The site on this Rieske (2Fe-2S) iron-sulfur domain protein from Haliscomenobacter is mostly loop, and chemically mixed. A binder has to cover aromatic rings and prolines without stranding the backbone polar groups, histidines and arginines among them. The binder here is an antibody Fv. All structures and binding outcomes below are computational predictions, and none comes from an assay.

Target: MRQRYYFSTLDEIVEGQFTIRELGNRSVGATLLHGKPIVVLNFCPHAGAPICSGKITPKQILEASHELTLDPEHPVLRCPWHGWEFSLENGRTVFESRLRLAYLEFEINESSIFVWV

Starting design: VH: QVQLQQSGPRLVRPSQTLSLTCAISGDSIGSEVQALSWIRQSPSRGLEWLGRTFVGGISGNDYAVSVKSRITVNPDTSRNQFTLQLNSVTPEDTALYYCARMVGIEDDGEKTEKHYWGQGTLVTVSS VL: QSALTQPASVSGSPGQSITISCTGTSSDDDEDFFVNWYQQHPDKAPKVLLYEDSKRPSGVSSRFSGSKSGNTASLTISGLQAEDQADYHCSSYASGPYIVFGGGTKLTVL

Predicted starting complex, target first:
């Protein structure tokens, strides 16, 4: 049965990094994506590492000239253990795999974030 | 080459704390990201994962729901070992206890894993 | 989903191929999982045979192979040998406890 937990205030959430909280039996992370909150389980679907401790970077695009460019509109979260990378927009890996981040349902009430776990 | 050696008592009374140690030889647990785990095995429940701790640049603990209120897994990188503490044991905790080590390795962009298990320690919880 | 289902036993004759299944409870289309496989001889610790569904660690024979279709992973042992007689376990990082084991499969080599 899912339960509702207080996570944090909205002003504690910073773009470009995760705020992490223990809610019941699960570790949960929140950040901003283009100014809007997203909430994910702090669990890498590959091997269970704390994915929210990973680095958020712009997606890298390899040009035909072999030059790498950055796409800040499409940030990627890289797992700190085995380096699996996931789009923050849809949670799907940038590799050929069906692995994906687990997004959690949340509510915002008067500048407070509450998460269903 | 790499070996996990378990030690600890084989008989524990109900309500006491079960404490086991897993010492690693042939490699350092502080140098790379790895998970250090405890698993137990009994005829009634088969293999049961209890929990793990991360070392080598990240930290954190994951514990199975069934034991989360009673378990602690602690790394000791200076002694190259890690421990299990399970509080308030009952006869239902009688089992063969294993430690395990899983190391993620990236070589030439390939992601591989090495898995190591200890020899097992049969722990009986009885009056 | 909190359990992995394996057949209780499987048998085969030397030289044959056998397959052991490991099925998770159905979750919605959004869930994928990697499965690890372990071999356990009597009175010994489990030994990993495969990780990430099909990757073999160094020192594991190519007679052991893995695949996954839908929510069912399969371990295939080709060229069955007497020493393959053992218990075989699967595990996954699926939801519920962070790591779950199947009930195990006893392989008998006839």
């Amino acid at each position: 049965m899912r339960q509702r937990y207080y996570f944090s205030t909205l002003d504690e959430i910073v773009e470009g990094q995760f705020t992490i909280r223990e809610l019941g039996n699960r570790s949960v992370g929140a950040t901003l994506l283009h100014g809007k909150p997203i909430v994910v389980l702090n669990f890498c679907p590959h091997a269970g590492a704390p994915i929210c401790s990973g680095k958020i970077t712009p997606k890298q695009i390899l040009e035909a000239s072999h030059e790498l460019t950055l796409d800040p509109e499409h940030p990627v979260l890289r797992c700190p253990w085995h380096g699996w990378e996931f789009s923050l927009e849809n949670g799907r890996t940038v590799f050929e795999s069906r692995l994906r981040l687990a997004y959690l349902e949340f509510e915002i009430n008067e500048s407070s974030i509450f998460v269903w776990v | 080459q790499v070996q996990l050696q378990q030690s600890g008592p084989r008989l524990v009374r109900p309500s006491q704390t079960l404490s086991l140690t897993c010492a690693i030889s042939g490699d350092s647990i502080g140098s790379e990201v790895q998970a250090l785990s405890w698993i137990r095995q009994s005829p009634s429940r088969g293999l049961e994962w209890l929990g793990r701790t991360f070392v080598g640049g990240i930290s954190g603990n994951d514990y199975a729901v069934s034991v989360k209120s009673r378990i602690t897994v602690n790394p000791d990188t200076s002694r190259n070992q890690f421990t299990l503490q399970l509080n308030s044991v009952t006869p239902e905790d009688t089992a063969l206890y294993y430690c395990a080590r899983m190391v993620g390795i990236e070589d030439d962009g390939e992601k591989t894993e090495k898995h190591y298990w200890g020899q097992g320690t049969l722990v009986t919880v009885s009056s | 989903q909190s359990a992995l289902t394996q057949p209780a036993s499987v048998s085969g004759s030397p030289g044959q191929s056998i397959t052991i299944s490991c099925t998770g409870t159905s979750s919605d289309d959004d869930e994928d999982f990697f499965v690890n496989w372990y071999q356990q001889h009597p009175d010994k610790a489990p030994k990993v045979l495969l990780y990430e569904d099909s990757k073999r660690p160094s020192g594991v024979s190519s007679r052991f192979s893995g695949s996954k279709s839908g929510n069912t992973a399969s371990l295939t042992i080709s060229g069955l040998q007497a020493e393959d007689q053992a218990d075989y376990h699967c595990s996954s990082y699926a939801s519920g406890p962070y790591i779950v084991f199947g009930g195990g499969t006893k392989l008998t080599v006839l």

Numbering runs sequentially along each chain rather than by an antibody scheme. Binder residues carry VH or VL, and all others belong to the target. Each step is compared with the parent sequence, the best design up to that point.

## Step 1: VL D32Y

If VL D32Y is applied to the binder, predicted binding goes down. In CDR-L1, VL Asp32 hydrogen-bonds to the Arg98 backbone and lies against Arg98 and Leu99. The tyrosine variant cannot be placed reliably, so a poor fit for the bulky, neutral ring is only an inference. Aspartate stays.

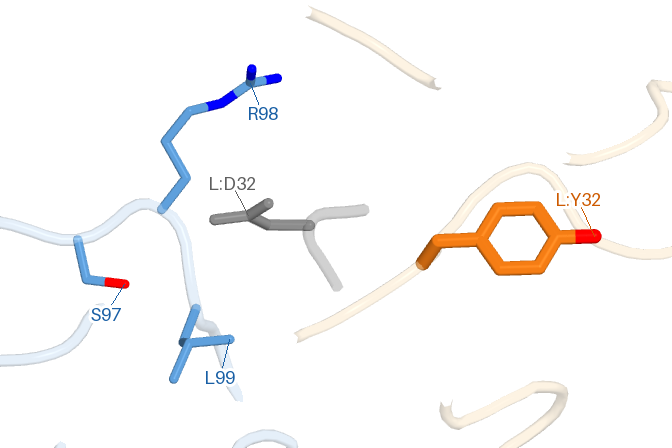
VL D32Y laid onto the parent pose beside Ser97, Arg98 and Leu99, with the old side chain gray, the new one orange and target residues blue. These views use one predicted model apiece and draw its polar contacts as dashes; the text follows the consensus of the predictions, so the two can differ.

## Step 2: VH Q34V

If you make VH Q34V, computed binding stays put. Both side chains only graze Trp81 from CDR-H1, so there seems little to gain or lose. VH Glu113 stops packing against His82 at no evident cost. The replacement is not kept.

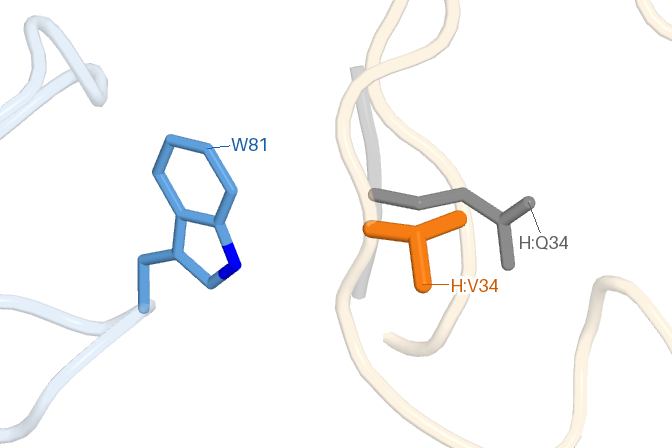
VH Q34V near Trp81.

## Step 3: VH S59G and VL Y98W

When VH S59G and VL Y98W enter the parent sequence, modelled binding declines sharply. VH Ser59 only brushes Pro50, whereas VL Tyr98 in CDR-L3 hydrogen-bonds to the Asn25 backbone and rests on Arg26. No trustworthy complex emerges to show whether a looser CDR-H2 or the larger ring is responsible. Both are dropped.

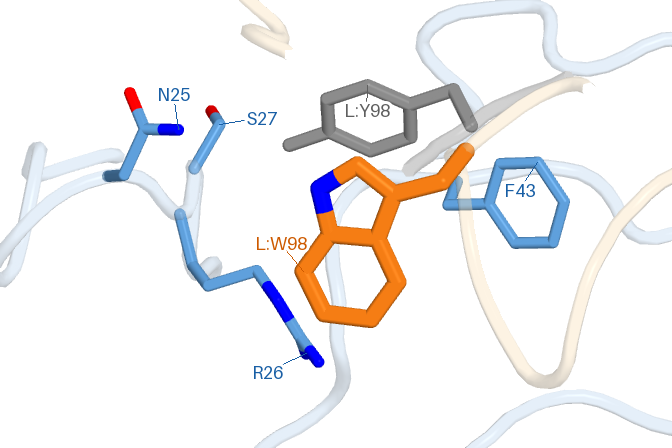
VL Y98W with Asn25, Arg26 and Phe43.

## Step 4: VH F54W and VL D32E

For this binder, VH F54W with VL D32E is predicted to help binding. In CDR-H2, VH Trp54 covers Gly48, Ala49, Pro50 and Trp81 as the phenylalanine does, perhaps more fully. VL Glu32 still touches Arg98 but gives up the backbone hydrogen bond and Leu99. Elsewhere, VH Lys111 gains a hydrogen bond to the His82 backbone and VH Ala35 leaves Trp81. The credit cannot be divided, and both replacements carry forward.

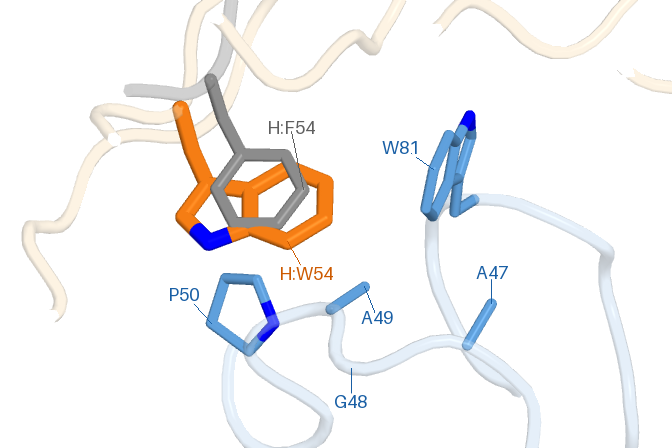
VH F54W with Gly48, Ala49, Pro50 and Trp81.

## Step 5: VH M102V

If VH M102V is applied, binding is expected to stay flat. Valine reaches Trp81 from CDR-H3 just as methionine does, suggesting that either hydrophobe serves. Hydrogen bonds shuffle elsewhere, with the Gly48 backbone trading VH Arg52 for VL Tyr93. Methionine stays.

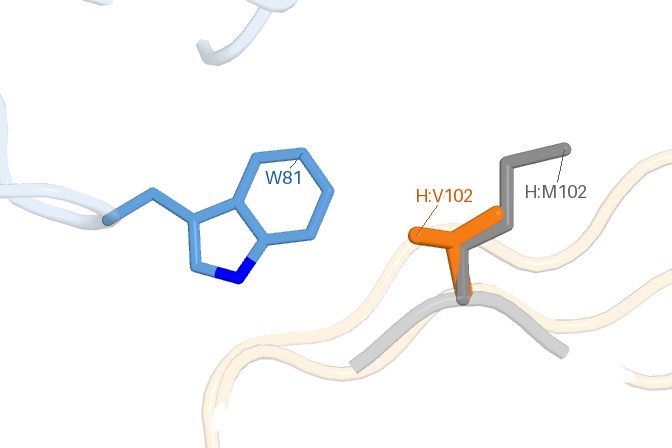
VH M102V beside Trp81.

## Step 6: VH Q34F

If you make VH Q34F, predicted binding goes down steeply. The glutamine's faint contact with Trp81 disappears, and VH Lys111 loses its packing and hydrogen bond with His82. Since valine is tolerated here, the likelier problem is a large ring disturbing neighbouring loops. Glutamine stays.

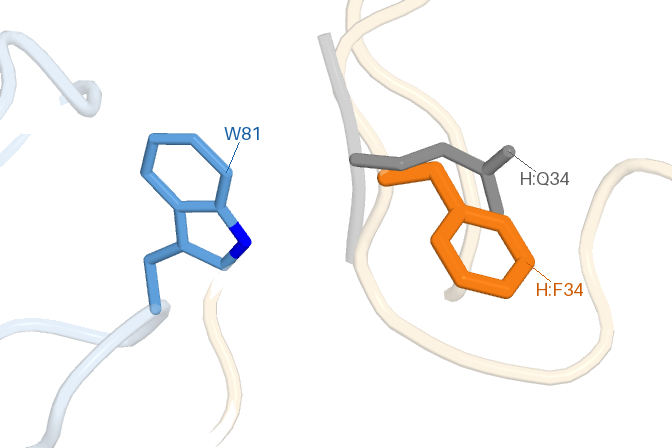
VH Q34F near Trp81.

## Step 7: VL Y93L

When VL Y93L is introduced into the parent sequence, computed binding improves greatly. In CDR-L3, VL Tyr93 contacts Phe43, Ala47 and Gly48 and hydrogen-bonds to the Ala47 backbone. Leucine forgoes that bond and sits against Pro45, Ala47 and Gly48. VH Arg52 now bonds to the Ala47 backbone, VH Val33 reaches Pro80 and VH Ala35 regains Trp81, although VL Tyr98 releases Asn25 and Arg26. A smaller aliphatic side chain may let this target loop settle better between the chains. The replacement carries forward.

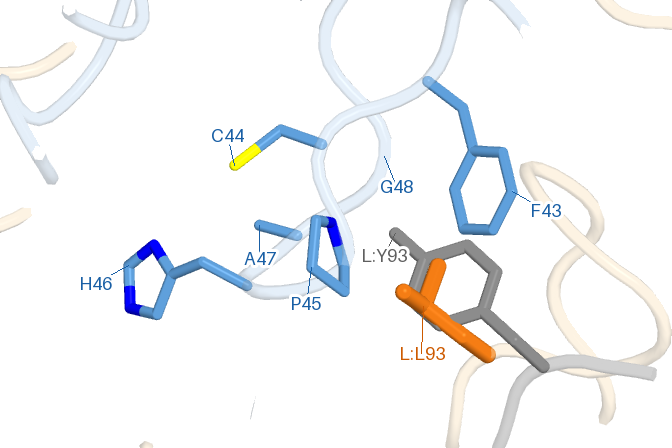
VL Y93L with Phe43, Pro45, Ala47 and Gly48.

## Step 8: VL F33P and VL P97A

For this binder, VL F33P with VL P97A hinders modelled binding. VL Phe33 lies against Phe43 and Pro45, while proline there makes no lasting contact. VL Pro97 also leans on Phe43, which alanine only skims. Uncovering this nonpolar patch plausibly explains the loss, though neither replacement is tested alone. Both are discarded.

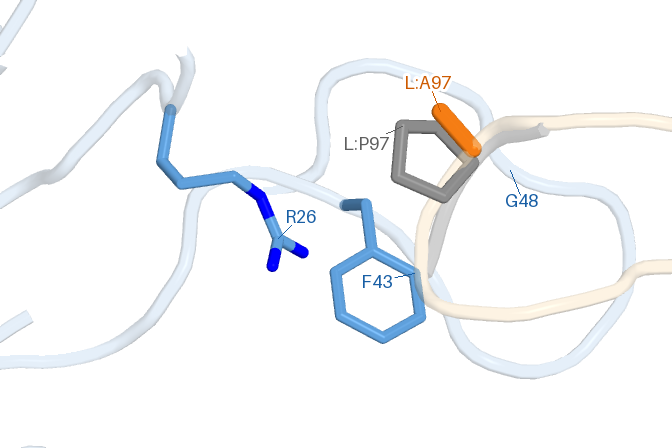
VL P97A with Arg26, Phe43 and Gly48.

## Step 9: VH V33M and VL G96Q

If VH V33M and VL G96Q are applied, binding is predicted to go down. VH Met33 keeps valine's contacts with Pro80 and Trp81, adds Pro50 and hydrogen-bonds to Trp81 through its own backbone. VL Gln96 rests on Arg26, which glycine hardly reaches. However, VH Ile58 loses Pro50 and VL Pro97 loses Phe43, so the longer side chains may displace existing packing. Neither is kept.

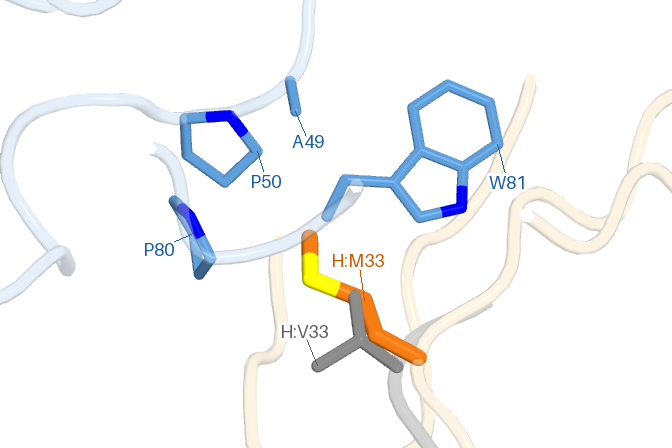
VH V33M with Pro50, Pro80 and Trp81.

## Step 10: VL F34W and VL L93G

If you make VL F34W and VL L93G, computed binding drops a long way. In the parent sequence, VL Phe34 meets His46 and Trp84, and VL Leu93 covers the adjoining Pro45, Ala47 and Gly48. The variant has no dependable bound structure. Crowding by tryptophan and a cavity left by glycine are both possible causes. The parent sequence stands.

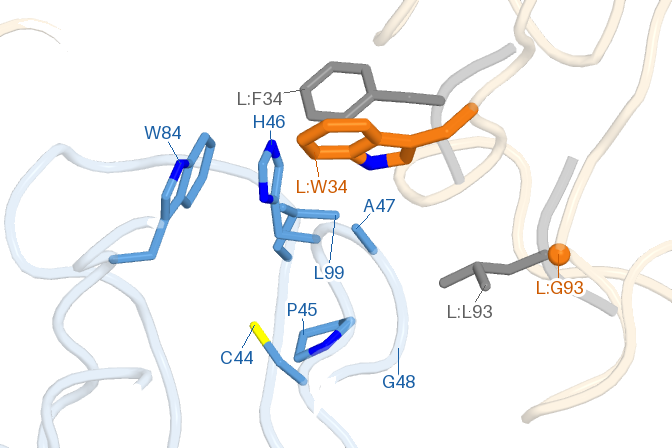
VL F34W and VL L93G laid onto the parent pose, with Pro45, His46, Ala47, Gly48 and Trp84.

## Step 11: VH I58V and VH G104L

When VH I58V and VH G104L are introduced, predicted binding improves. VH Val58 retains isoleucine's contacts with Pro50, Ser53 and Pro80. In CDR-H3, VH Leu104 lies against Trp81 and His82, where glycine only grazes Trp81. VL Glu32 gains hydrogen bonds to Ser97 and the Arg98 backbone, while VH Ala35 and VH Lys111 lose packing and VH Arg52 loses its bond to Ala47. Better burial of the target's rings is a plausible reason, but the pair is not separated. Both carry forward.

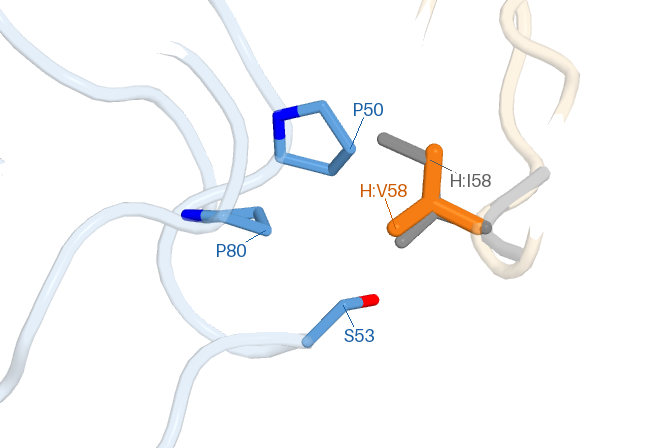
VH I58V with Pro50, Ser53 and Pro80.

## Step 12: VH V33D and VL D30H

For this binder, VH V33D with VL D30H is expected to hinder binding severely. VH Asp33 still touches Trp81, but putting a carboxylate in valine's place probably carries a desolvation cost. VL His30 loses aspartate's marginal contact with Arg98 and Arg100, and VL Glu32 loses its hydrogen bonds to Ser97 and Arg98. Either replacement could be responsible, and neither is kept.

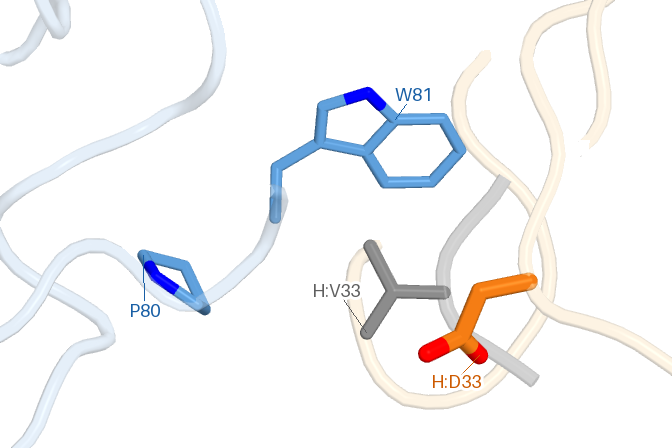
VH V33D beside Pro80 and Trp81.

## Step 13: VH W54F and VL G96N

If VH W54F and VL G96N are applied, modelled binding goes far down. VH Phe54 holds Ala49, Pro50 and Trp81 but no longer covers Gly48. VL Asn96, like glycine, hardly meets Arg26 or Phe43. The smaller ring or strain in CDR-L3 may matter, but these modest contact changes do not explain so large a fall. Both are dropped.

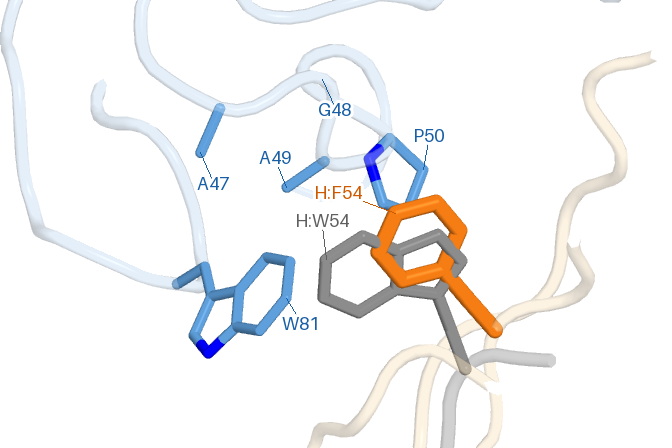
VH W54F with Gly48, Ala49, Pro50 and Trp81.

## Step 14: VH V103K

If you make VH V103K, predicted binding stays put. Both residues only brush Trp81, so this CDR-H3 side chain probably points away from the interface, where a charge costs little. Valine stays.

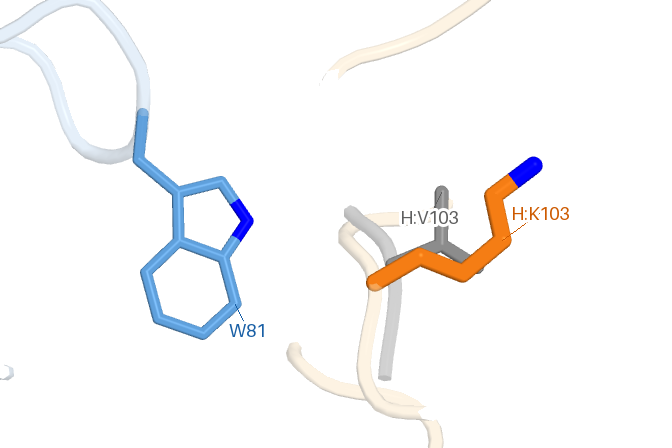
VH V103K near Trp81.

## Step 15: VH R52Q and VL G96Y

When VH R52Q and VL G96Y enter the parent sequence, computed binding declines. Both positions touch the target lightly before and after: VH Gln52 trades Ala47 for Phe43, and VL Tyr96 trades Phe43 for Leu41 and Arg100. VH Trp54 and VH Ser59 gain hydrogen bonds, while VL Phe34 loses Leu99. The contacts offer no clear cause, and neither replacement is kept.

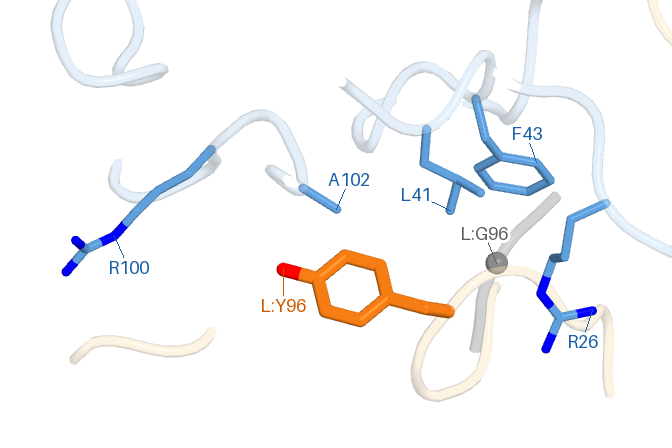
VL G96Y with Arg26, Leu41, Phe43 and Arg100.

## The best design and what the target favors

The best design is that of step 11, predicted to bind far better than the start. It carries VH F54W, I58V and G104L, together with VL D32E and Y93L.

Final design: VH: QVQLQQSGPRLVRPSQTLSLTCAISGDSIGSEVQALSWIRQSPSRGLEWLGRTWVGGVSGNDYAVSVKSRITVNPDTSRNQFTLQLNSVTPEDTALYYCARMVLIEDDGEKTEKHYWGQGTLVTVSS VL: QSALTQPASVSGSPGQSITISCTGTSSDDDEEFFVNWYQQHPDKAPKVLLYEDSKRPSGVSSRFSGSKSGNTASLTISGLQAEDQADYHCSSLASGPYIVFGGGTKLTVL

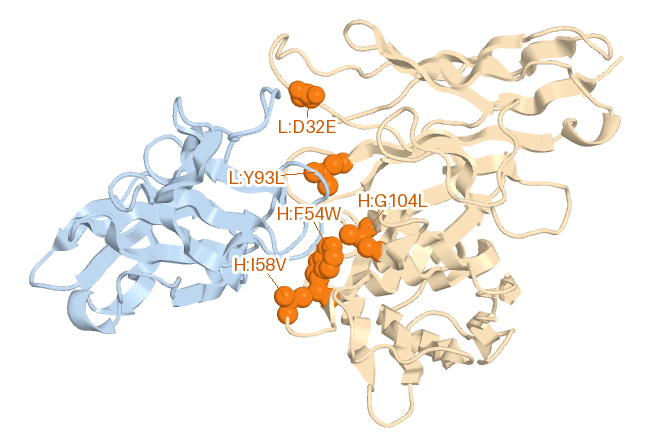
The final complex, with the target pale blue, the binder pale orange and side chains that differ from the start as orange spheres.

The predictions favor nonpolar cover around Trp81, supplied by VH Val33, VH Trp54, VH Leu104 and either methionine or valine at VH 102. VH Trp54 also spans Gly48 to Pro50, and VH Val58 bridges Pro50 and Pro80. The clearest single preference is leucine over tyrosine at VL 93, against Pro45, Ala47 and Gly48. Nearby, VL Phe34 covers His46, Trp84 and Leu99, and VL Pro97 covers Phe43. Glutamates supply hydrogen bonds: VH Glu113 to His82, VL Glu52 to His46, and VL Glu32 to Ser97 and the Arg98 backbone.

The predictions disfavor phenylalanine at VH 34 and tyrosine at VL 32. On the less certain evidence of paired replacements, they also argue against methionine or aspartate at VH 33, replacing VL Gly96, enlarging VL Phe34 or VL Tyr98 to tryptophan, and removing the side chains that cover Phe43 and Pro45.